# Mutating a minibinder against an unannotated Verrucomicrobiota protein

Our target was an unannotated protein from Verrucomicrobiota, or possibly one domain of it: MKPNKLYEIAPPGRILREEFLEDSGITQTALAKALGLTQPRVNELLQGRRRLTADDALRLGRFFGTDAQFWMNLQSAYDLLTAERIIGKKIEREVMPMAS

We started from this minibinder: MESFFDRLFSEGDESEILEEVKEKVREINRRFLKRRRKKKNLSPEKIERIVYIFFGAEMELFFRGNPEYAGIREKLYEVAAKTLEEFRRYLEER

Co-folded model of the target and the binder:
Amino acid sequence: MKPNKLYEIAPPGRILREEFLEDSGITQTALAKALGLTQPRVNELLQGRRRLTADDALRLGRFFGTDAQFWMNLQSAYDLLTAERIIGKKIEREVMPMAS
Amino acid sequence: MESFFDRLFSEGDESEILEEVKEKVREINRRFLKRRRKKKNLSPEKIERIVYIFFGAEMELFFRGNPEYAGIREKLYEVAAKTLEEFRRYLEER
């Protein structure tokens, strides 16, 4: 792993699928039941089509024994990196820093 | 994490900063080792990868809010990677 690229841009749901589910044998249906979430919601999360909310992070943290903050950090980093790459230049043109 | 970095960059020289990073990485890693003892079957390589991912997200958020520290970014990631590699090898020897 390169020293200055520890983190690749990926939705938190892809990280959940690839790093937590693939080796565990847990199905999406079983995960949804364990988390108390609907199967469509879990499917959308795992596909990266739905943002991971604080509610999701708390449920995942309890189930997997991770800090919910870790999941929220993944979502925040993904959101900011992705948005900056897509609309960063537009924002720089449209929004001036506050003069003071 | 904010408290960690506030303390790190306001109080220490570079060697102390790097030691704080090592301890943060070990803290994250210990949380996953504890879960492994609770019936999760995570290989040492998987644990290392997960900790890198979480640490990386924390660092991206930190450097976005503190761009004046960008000059030590590469060194921080290097120390984190080395620390986790040493831990992974320790686990593999057991």

All the structures and binding effects here came from computation, not from measurement.

1. The first trial was I28E, and the mutant was predicted to bind much like the starting design, which we kept. Ile28, in the binder's second helix, had rested against the target's Phe70. Glutamate found no lasting partner, and the binder's Phe54 also lost touch with the target's Leu74. Apparently the interface could absorb that loss of hydrophobic contact.

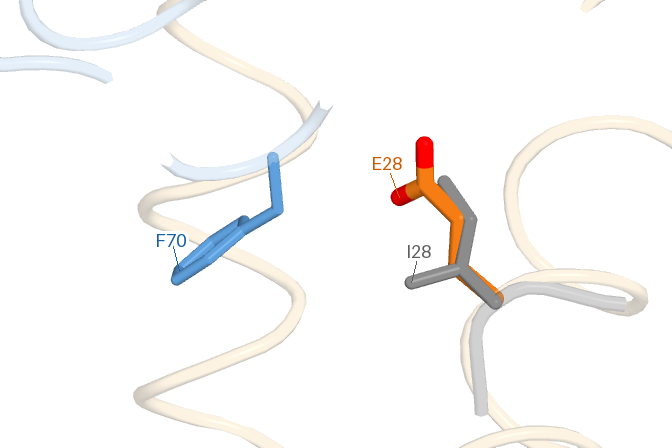
I28E beside the target's Phe70, with the old side chain in gray, the new one in orange and the target's residue in blue. These views use one predicted model apiece and draw its polar contacts as dashes; the description keeps to bonds found in a majority of the models.

2. With F55V, in the third helix, binding was expected to be poorer, so the starting design stayed. Neither phenylalanine nor valine held a contact with the target, which left the result unexplained. Perhaps the large ring helped support the binder's own fold.

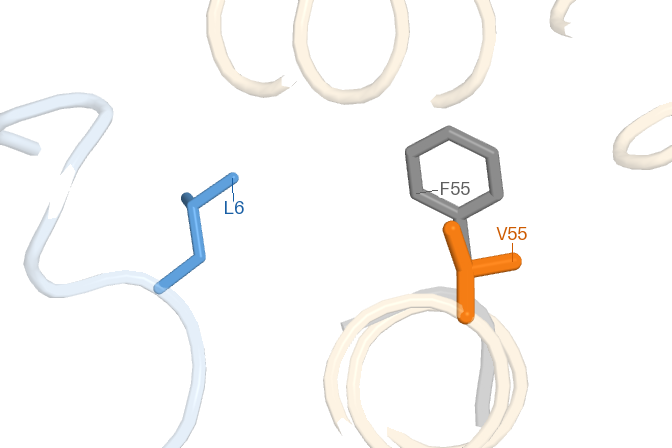
F55V, shown with the target's Leu6.

3. E93S made the binder more potent in the prediction, and this became the best design so far. The position lay at the end of the fourth helix, where neither glutamate nor serine engaged the target. Elsewhere, the binder's Arg36 gained a hydrogen bond to the backbone of the target's Phe64. That may have helped, though any link to the mutation was indirect.

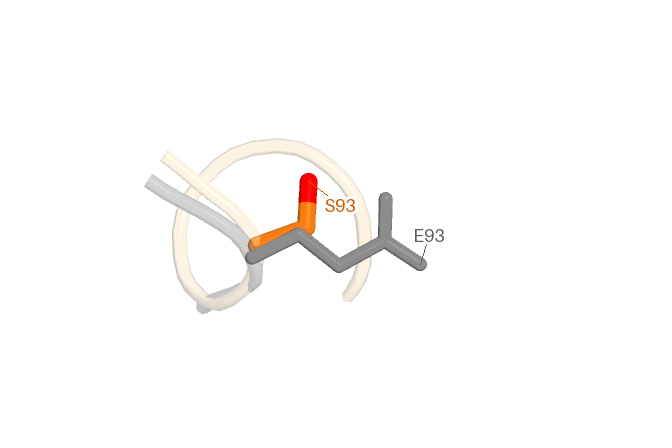
E93S, with no target residue near enough to draw.

4. As for Y90W, also in the fourth helix, the modelled binding about matched the best design so far, and we kept tyrosine. Neither aromatic side chain made steady contact with the target, so the larger ring presumably had nothing to add.

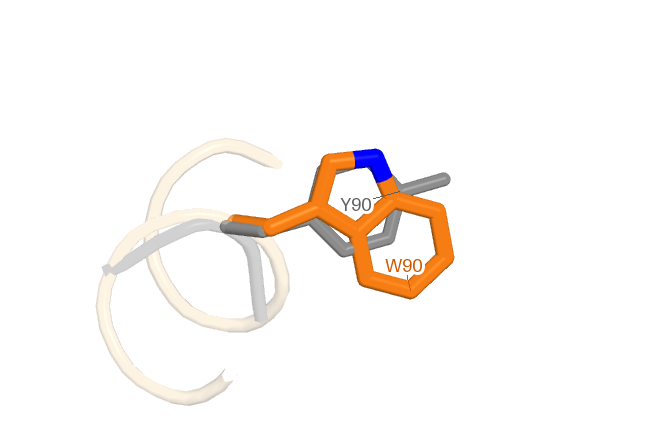
Y90W, with no target residue within drawing range.

5. When E60F was made, the computed binding was poorer, and the mutation was dropped. Glu60, in the binder's third helix, had lain against the target's Tyr7, whereas phenylalanine met the target's Ala77 and Leu81. Those were reasonable partners for a hydrophobic ring, but the binder shifted. Its Ile28 and Arg31 left the target's Phe70, and Arg31 lost its salt bridge to the target's Asp67. Accommodating the ring seemed to cost more than it brought.

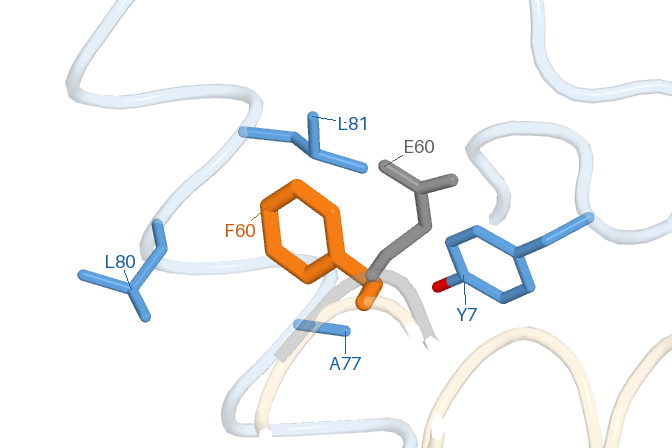
E60F among the target's Tyr7, Ala77, Leu80 and Leu81.

6. R31A was predicted to leave the binder far less potent than the best design so far, so arginine stayed. From the second helix, it had formed a salt bridge with the target's Asp67 and leaned on the target's Phe70. Alanine, short and uncharged, did neither. The binder moved, its Ala57 gaining contact with the target's Tyr7 as its Tyr77 lost it, and its Arg36 gave up the bond to the target's Phe64. Arginine's reach and charge probably helped hold the binder in position.

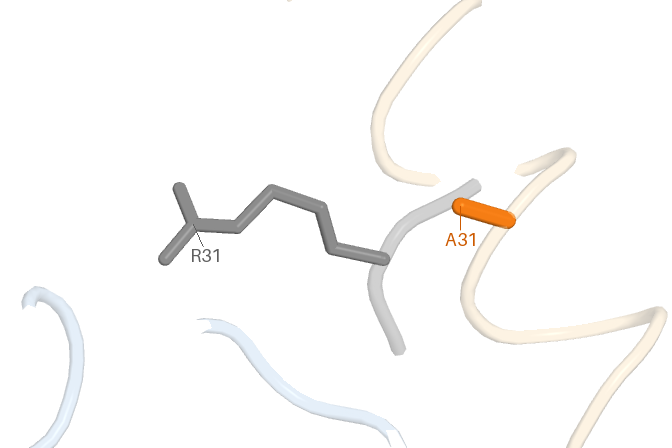
R31A, with the old binder superimposed on the new pose and no target residue close enough to show.

7. For I50M, in the third helix, the prediction was much looser binding, and we kept isoleucine. It had touched the target's Glu19 and Phe20, of which methionine retained only Phe20. The target's Phe70 gained the binder's Ile53 but lost the binder's Ile28 and Arg31, and the hydrogen bond from the binder's Arg36 disappeared. A compact, branched side chain may have suited this spot better than a long, flexible one.

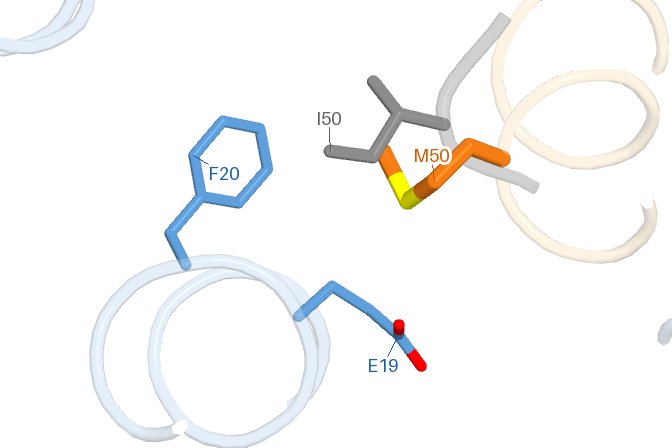
I50M next to the target's Glu19 and Phe20.

8. With E78L, in the fourth helix, binding was expected to be comparable, and the best design so far stood. Glutamate had only grazed the target's Pro3, and leucine had no steady partner. In the binder's loop, Lys38 and Lys39 gained hydrogen bonds to the target's backbone at Arg62 and Gly65, while the binder's Arg36 lost its own. The binder's Glu60 also traded the target's Tyr7 for Ala77. These exchanges may have roughly cancelled.

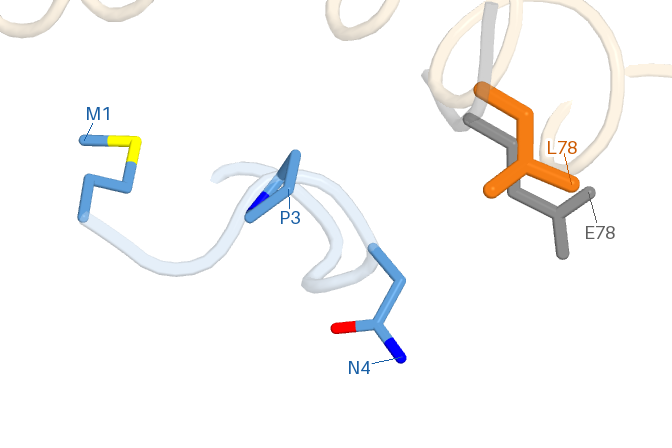
E78L, shown with the target's Met1, Pro3 and Asn4.

9. R64V raised the binder's predicted potency, and it joined E93S in the best design so far. Arg64, in the binder's third helix, had contacted the target's Leu80 and formed a salt bridge with the target's Glu84. Valine kept just Leu80. Meanwhile, the binder's Arg35 settled against the target's Asp67, and the binder's Arg49 eased away from the target's Glu19. The salt bridge was evidently dispensable, perhaps because a small hydrophobic group could cover the leucine without the cost of immobilizing a long side chain.

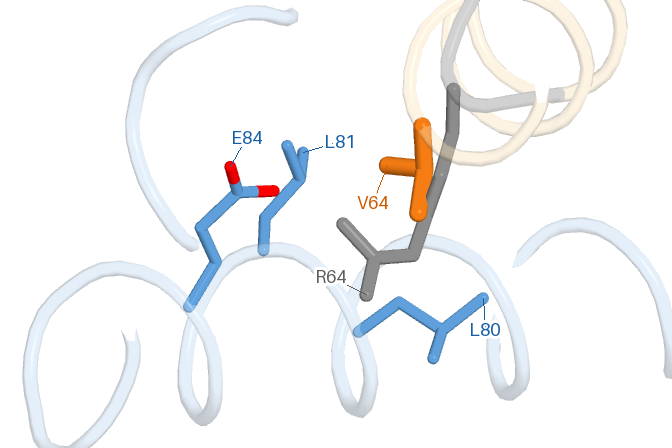
R64V alongside the target's Leu80, Leu81 and Glu84.

10. In the case of R36H, in the binder's loop, the computed binding was about level with the best design so far, so arginine remained. It had touched the target's Gly65 and hydrogen-bonded to the backbone of the target's Phe64. Histidine preserved that bond and rested against Phe64 itself, which plausibly made it an adequate substitute. The binder's Tyr52 lost a hydrogen bond to the backbone of the target's Pro3 without evident penalty.

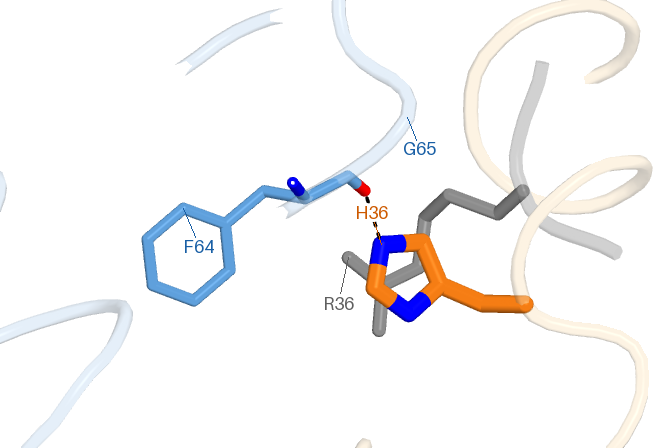
R36H beside the target's Phe64 and Gly65.

11. Once F54K was made, binding was expected to be far poorer, and we kept phenylalanine. From the third helix, its ring had nestled against the target's Phe70 and Leu74. Lysine still touched Phe70 but left Leu74, and it formed a salt bridge with the target's Asp67 while the binder's Arg31 lost that same pairing. Fresh contacts elsewhere with the target's Leu6 and Phe70 did not compensate. The likely trouble was that a charge had entered a hydrophobic patch, merely replacing an existing salt bridge.

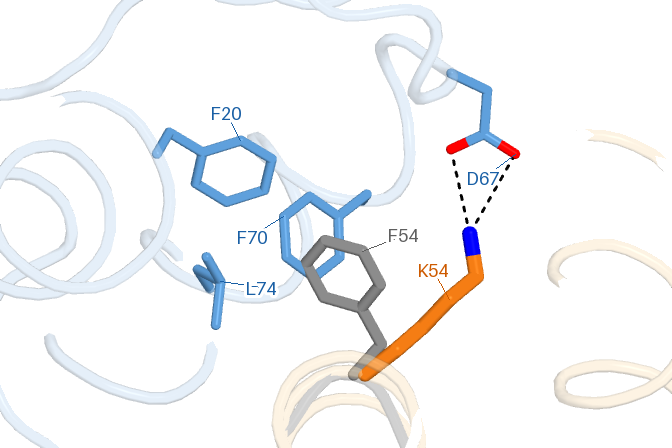
F54K among the target's Phe20, Asp67, Phe70 and Leu74.

12. I50M, now tried on the R64V/E93S design, again made the binder far less potent in the prediction and was discarded. This time methionine kept isoleucine's partners, the target's Glu19 and Phe20. However, the binder's Lys46 no longer lay against Glu19, its Ile53 left the target's Ile15, and its Tyr52 lost the bond to the target's Pro3. Both methionine trials disturbed other contacts, suggesting that shape mattered here as well as hydrophobicity.

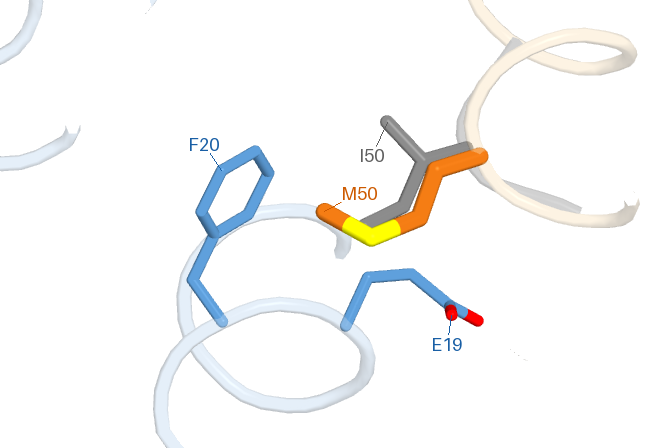
I50M in this later design, with the target's Glu19 and Phe20.

13. As for F32V, in the second helix, the mutant was predicted to bind about as tightly as the best design so far and was not carried forward. Phenylalanine had touched the target's Phe20 and Thr66, while valine held neither. The binder's Tyr77 picked up the target's Leu6, so either that offset the loss or the ring had contributed little.

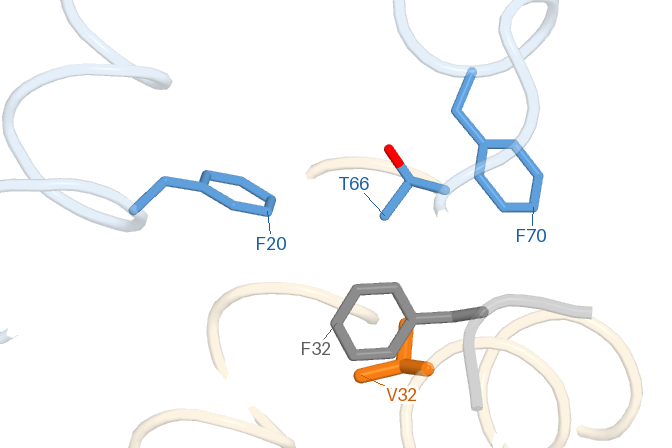
F32V, shown with the target's Phe20, Thr66 and Phe70.

14. With Y52E, in the third helix, the modelled binding was poorer, and tyrosine stayed. It had lain against the target's Met1 and Pro3 and hydrogen-bonded to the Pro3 backbone, whereas glutamate only brushed the target's Lys5. The binder's Arg35 and Lys46 lost some packing as well. Since the hydrogen bond had vanished harmlessly with R36H, the missing aromatic surface or the added charge seemed the likelier cause.

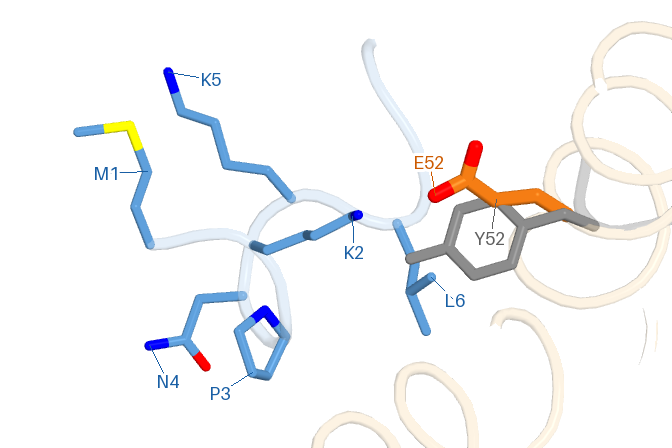
Y52E beside the target's stretch from Met1 to Leu6.

15. R73E, in the fourth helix, was predicted to render the binder much less potent, so we kept arginine. Neither side chain made steady contact with the target. The binder's Tyr52 gained the target's Leu6 and lost its bond to Pro3, and the binder's Ile53 left the target's Ile15, but this did not clearly explain so large a drop. Reversing the charge may have upset the binder's own helices or its longer-range electrostatics.

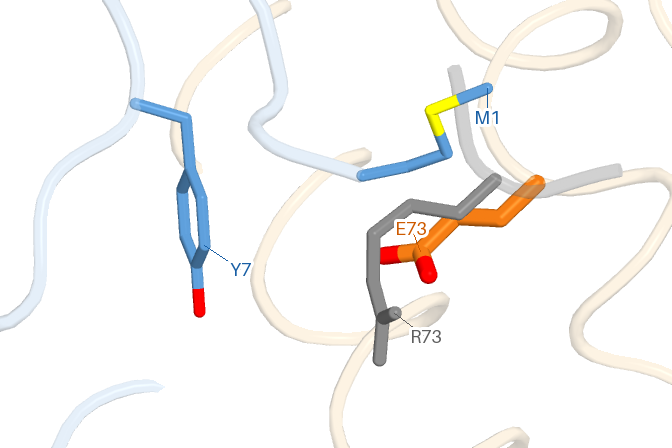
R73E, shown with the target's Met1 and Tyr7.

16. For R35T, in the loop, the prediction was tighter binding, and the best design so far became R35T/R64V/E93S. Arginine had stretched along the target's Gly65, Thr66 and Asp67, forming a salt bridge with the last. Threonine stayed against Gly65 and hydrogen-bonded to its backbone. Farther off, the binder's Tyr77 and Glu78 gained the target's Leu6 and Asn4, respectively, while the binder's Tyr52 lost its bond to the target's Pro3. A short polar side chain may have fitted this exposed backbone more neatly.

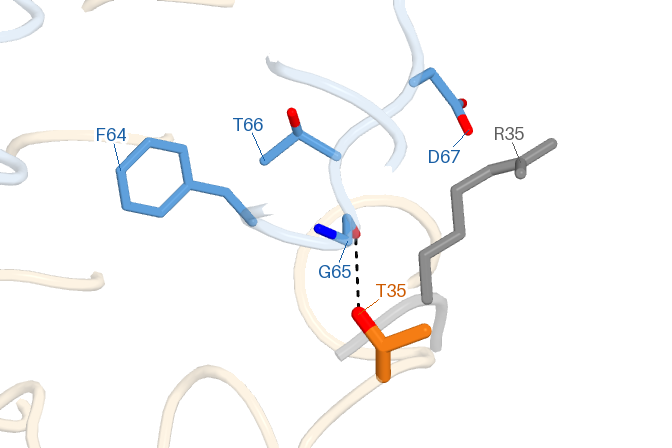
R35T next to the target's Phe64, Gly65, Thr66 and Asp67.

17. When Y77I was made, in the fourth helix, binding was expected to be poorer, and we kept tyrosine. Its ring had spanned the target's Leu6 and Tyr7, but isoleucine reached only Leu6. The binder's Tyr52 gained Leu6 too, yet it and the binder's Glu48 came away from the target's Met1, and the binder's Ala57 left the target's Asn73. The broad ring probably helped seat this end of the target.

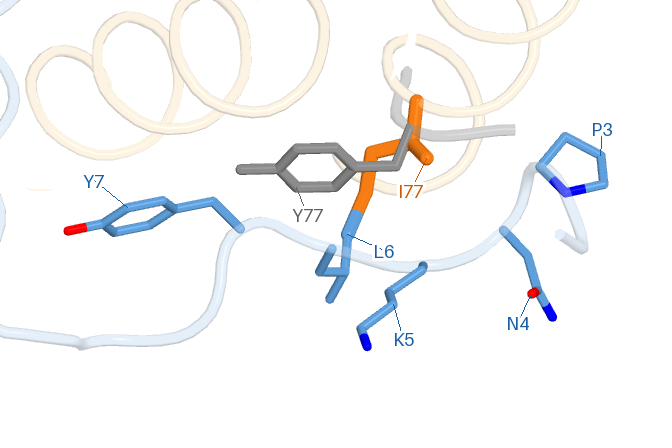
Y77I beside the target's stretch from Pro3 to Tyr7.

The best design overall was therefore R35T/R64V/E93S, predicted to bind far better than the start, with a confidently modelled interface. This was its sequence: MESFFDRLFSEGDESEILEEVKEKVREINRRFLKTRRKKKNLSPEKIERIVYIFFGAEMELFFVGNPEYAGIREKLYEVAAKTLEEFRRYLESR

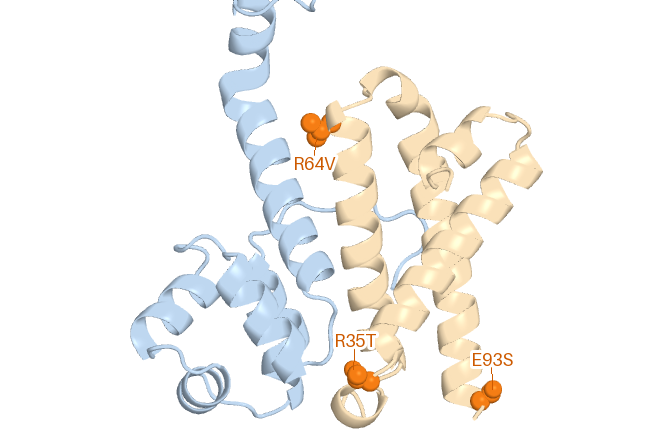
The final complex, with the target in pale blue, the binder in pale orange and the side chains of R35T/R64V/E93S as orange spheres.

So what did this target want from a binder? The predictions favored a hydrophobic core on the binder's third helix, with branched Ile50 against the target's Glu19 and Phe20, and aromatic Phe54 against the target's Phe20, Phe70 and Leu74. They also favored a long, positive side chain, the binder's Arg31, paired with the target's Asp67. The binder's Ile53, Ala57 and Leu61 extended the core, and its Lys46 and Arg49 met the acidic patch around the target's Glu19, although no trial tested those positions.

Around the edges, the predictions favored aromatic rings at the binder's Tyr52 and Tyr77, covering the target's N-terminal stretch. They preferred a small hydrophobic side chain at binder position 64, beside the target's Leu80 and Leu81, and a short polar one at binder position 35, against the backbone of the target's Gly65. Away from the interface, serine did better than glutamate at binder position 93, for unclear reasons.

The changes to avoid in the binder, by these predictions, were a charge at position 54, methionine at 50, alanine at 31, a bulky ring at 60, and the loss of the rings at 52 and 77. F55V and R73E also weakened the computed binding, although neither position had a steady target contact when tested, so a residue without such contacts was not necessarily free to change.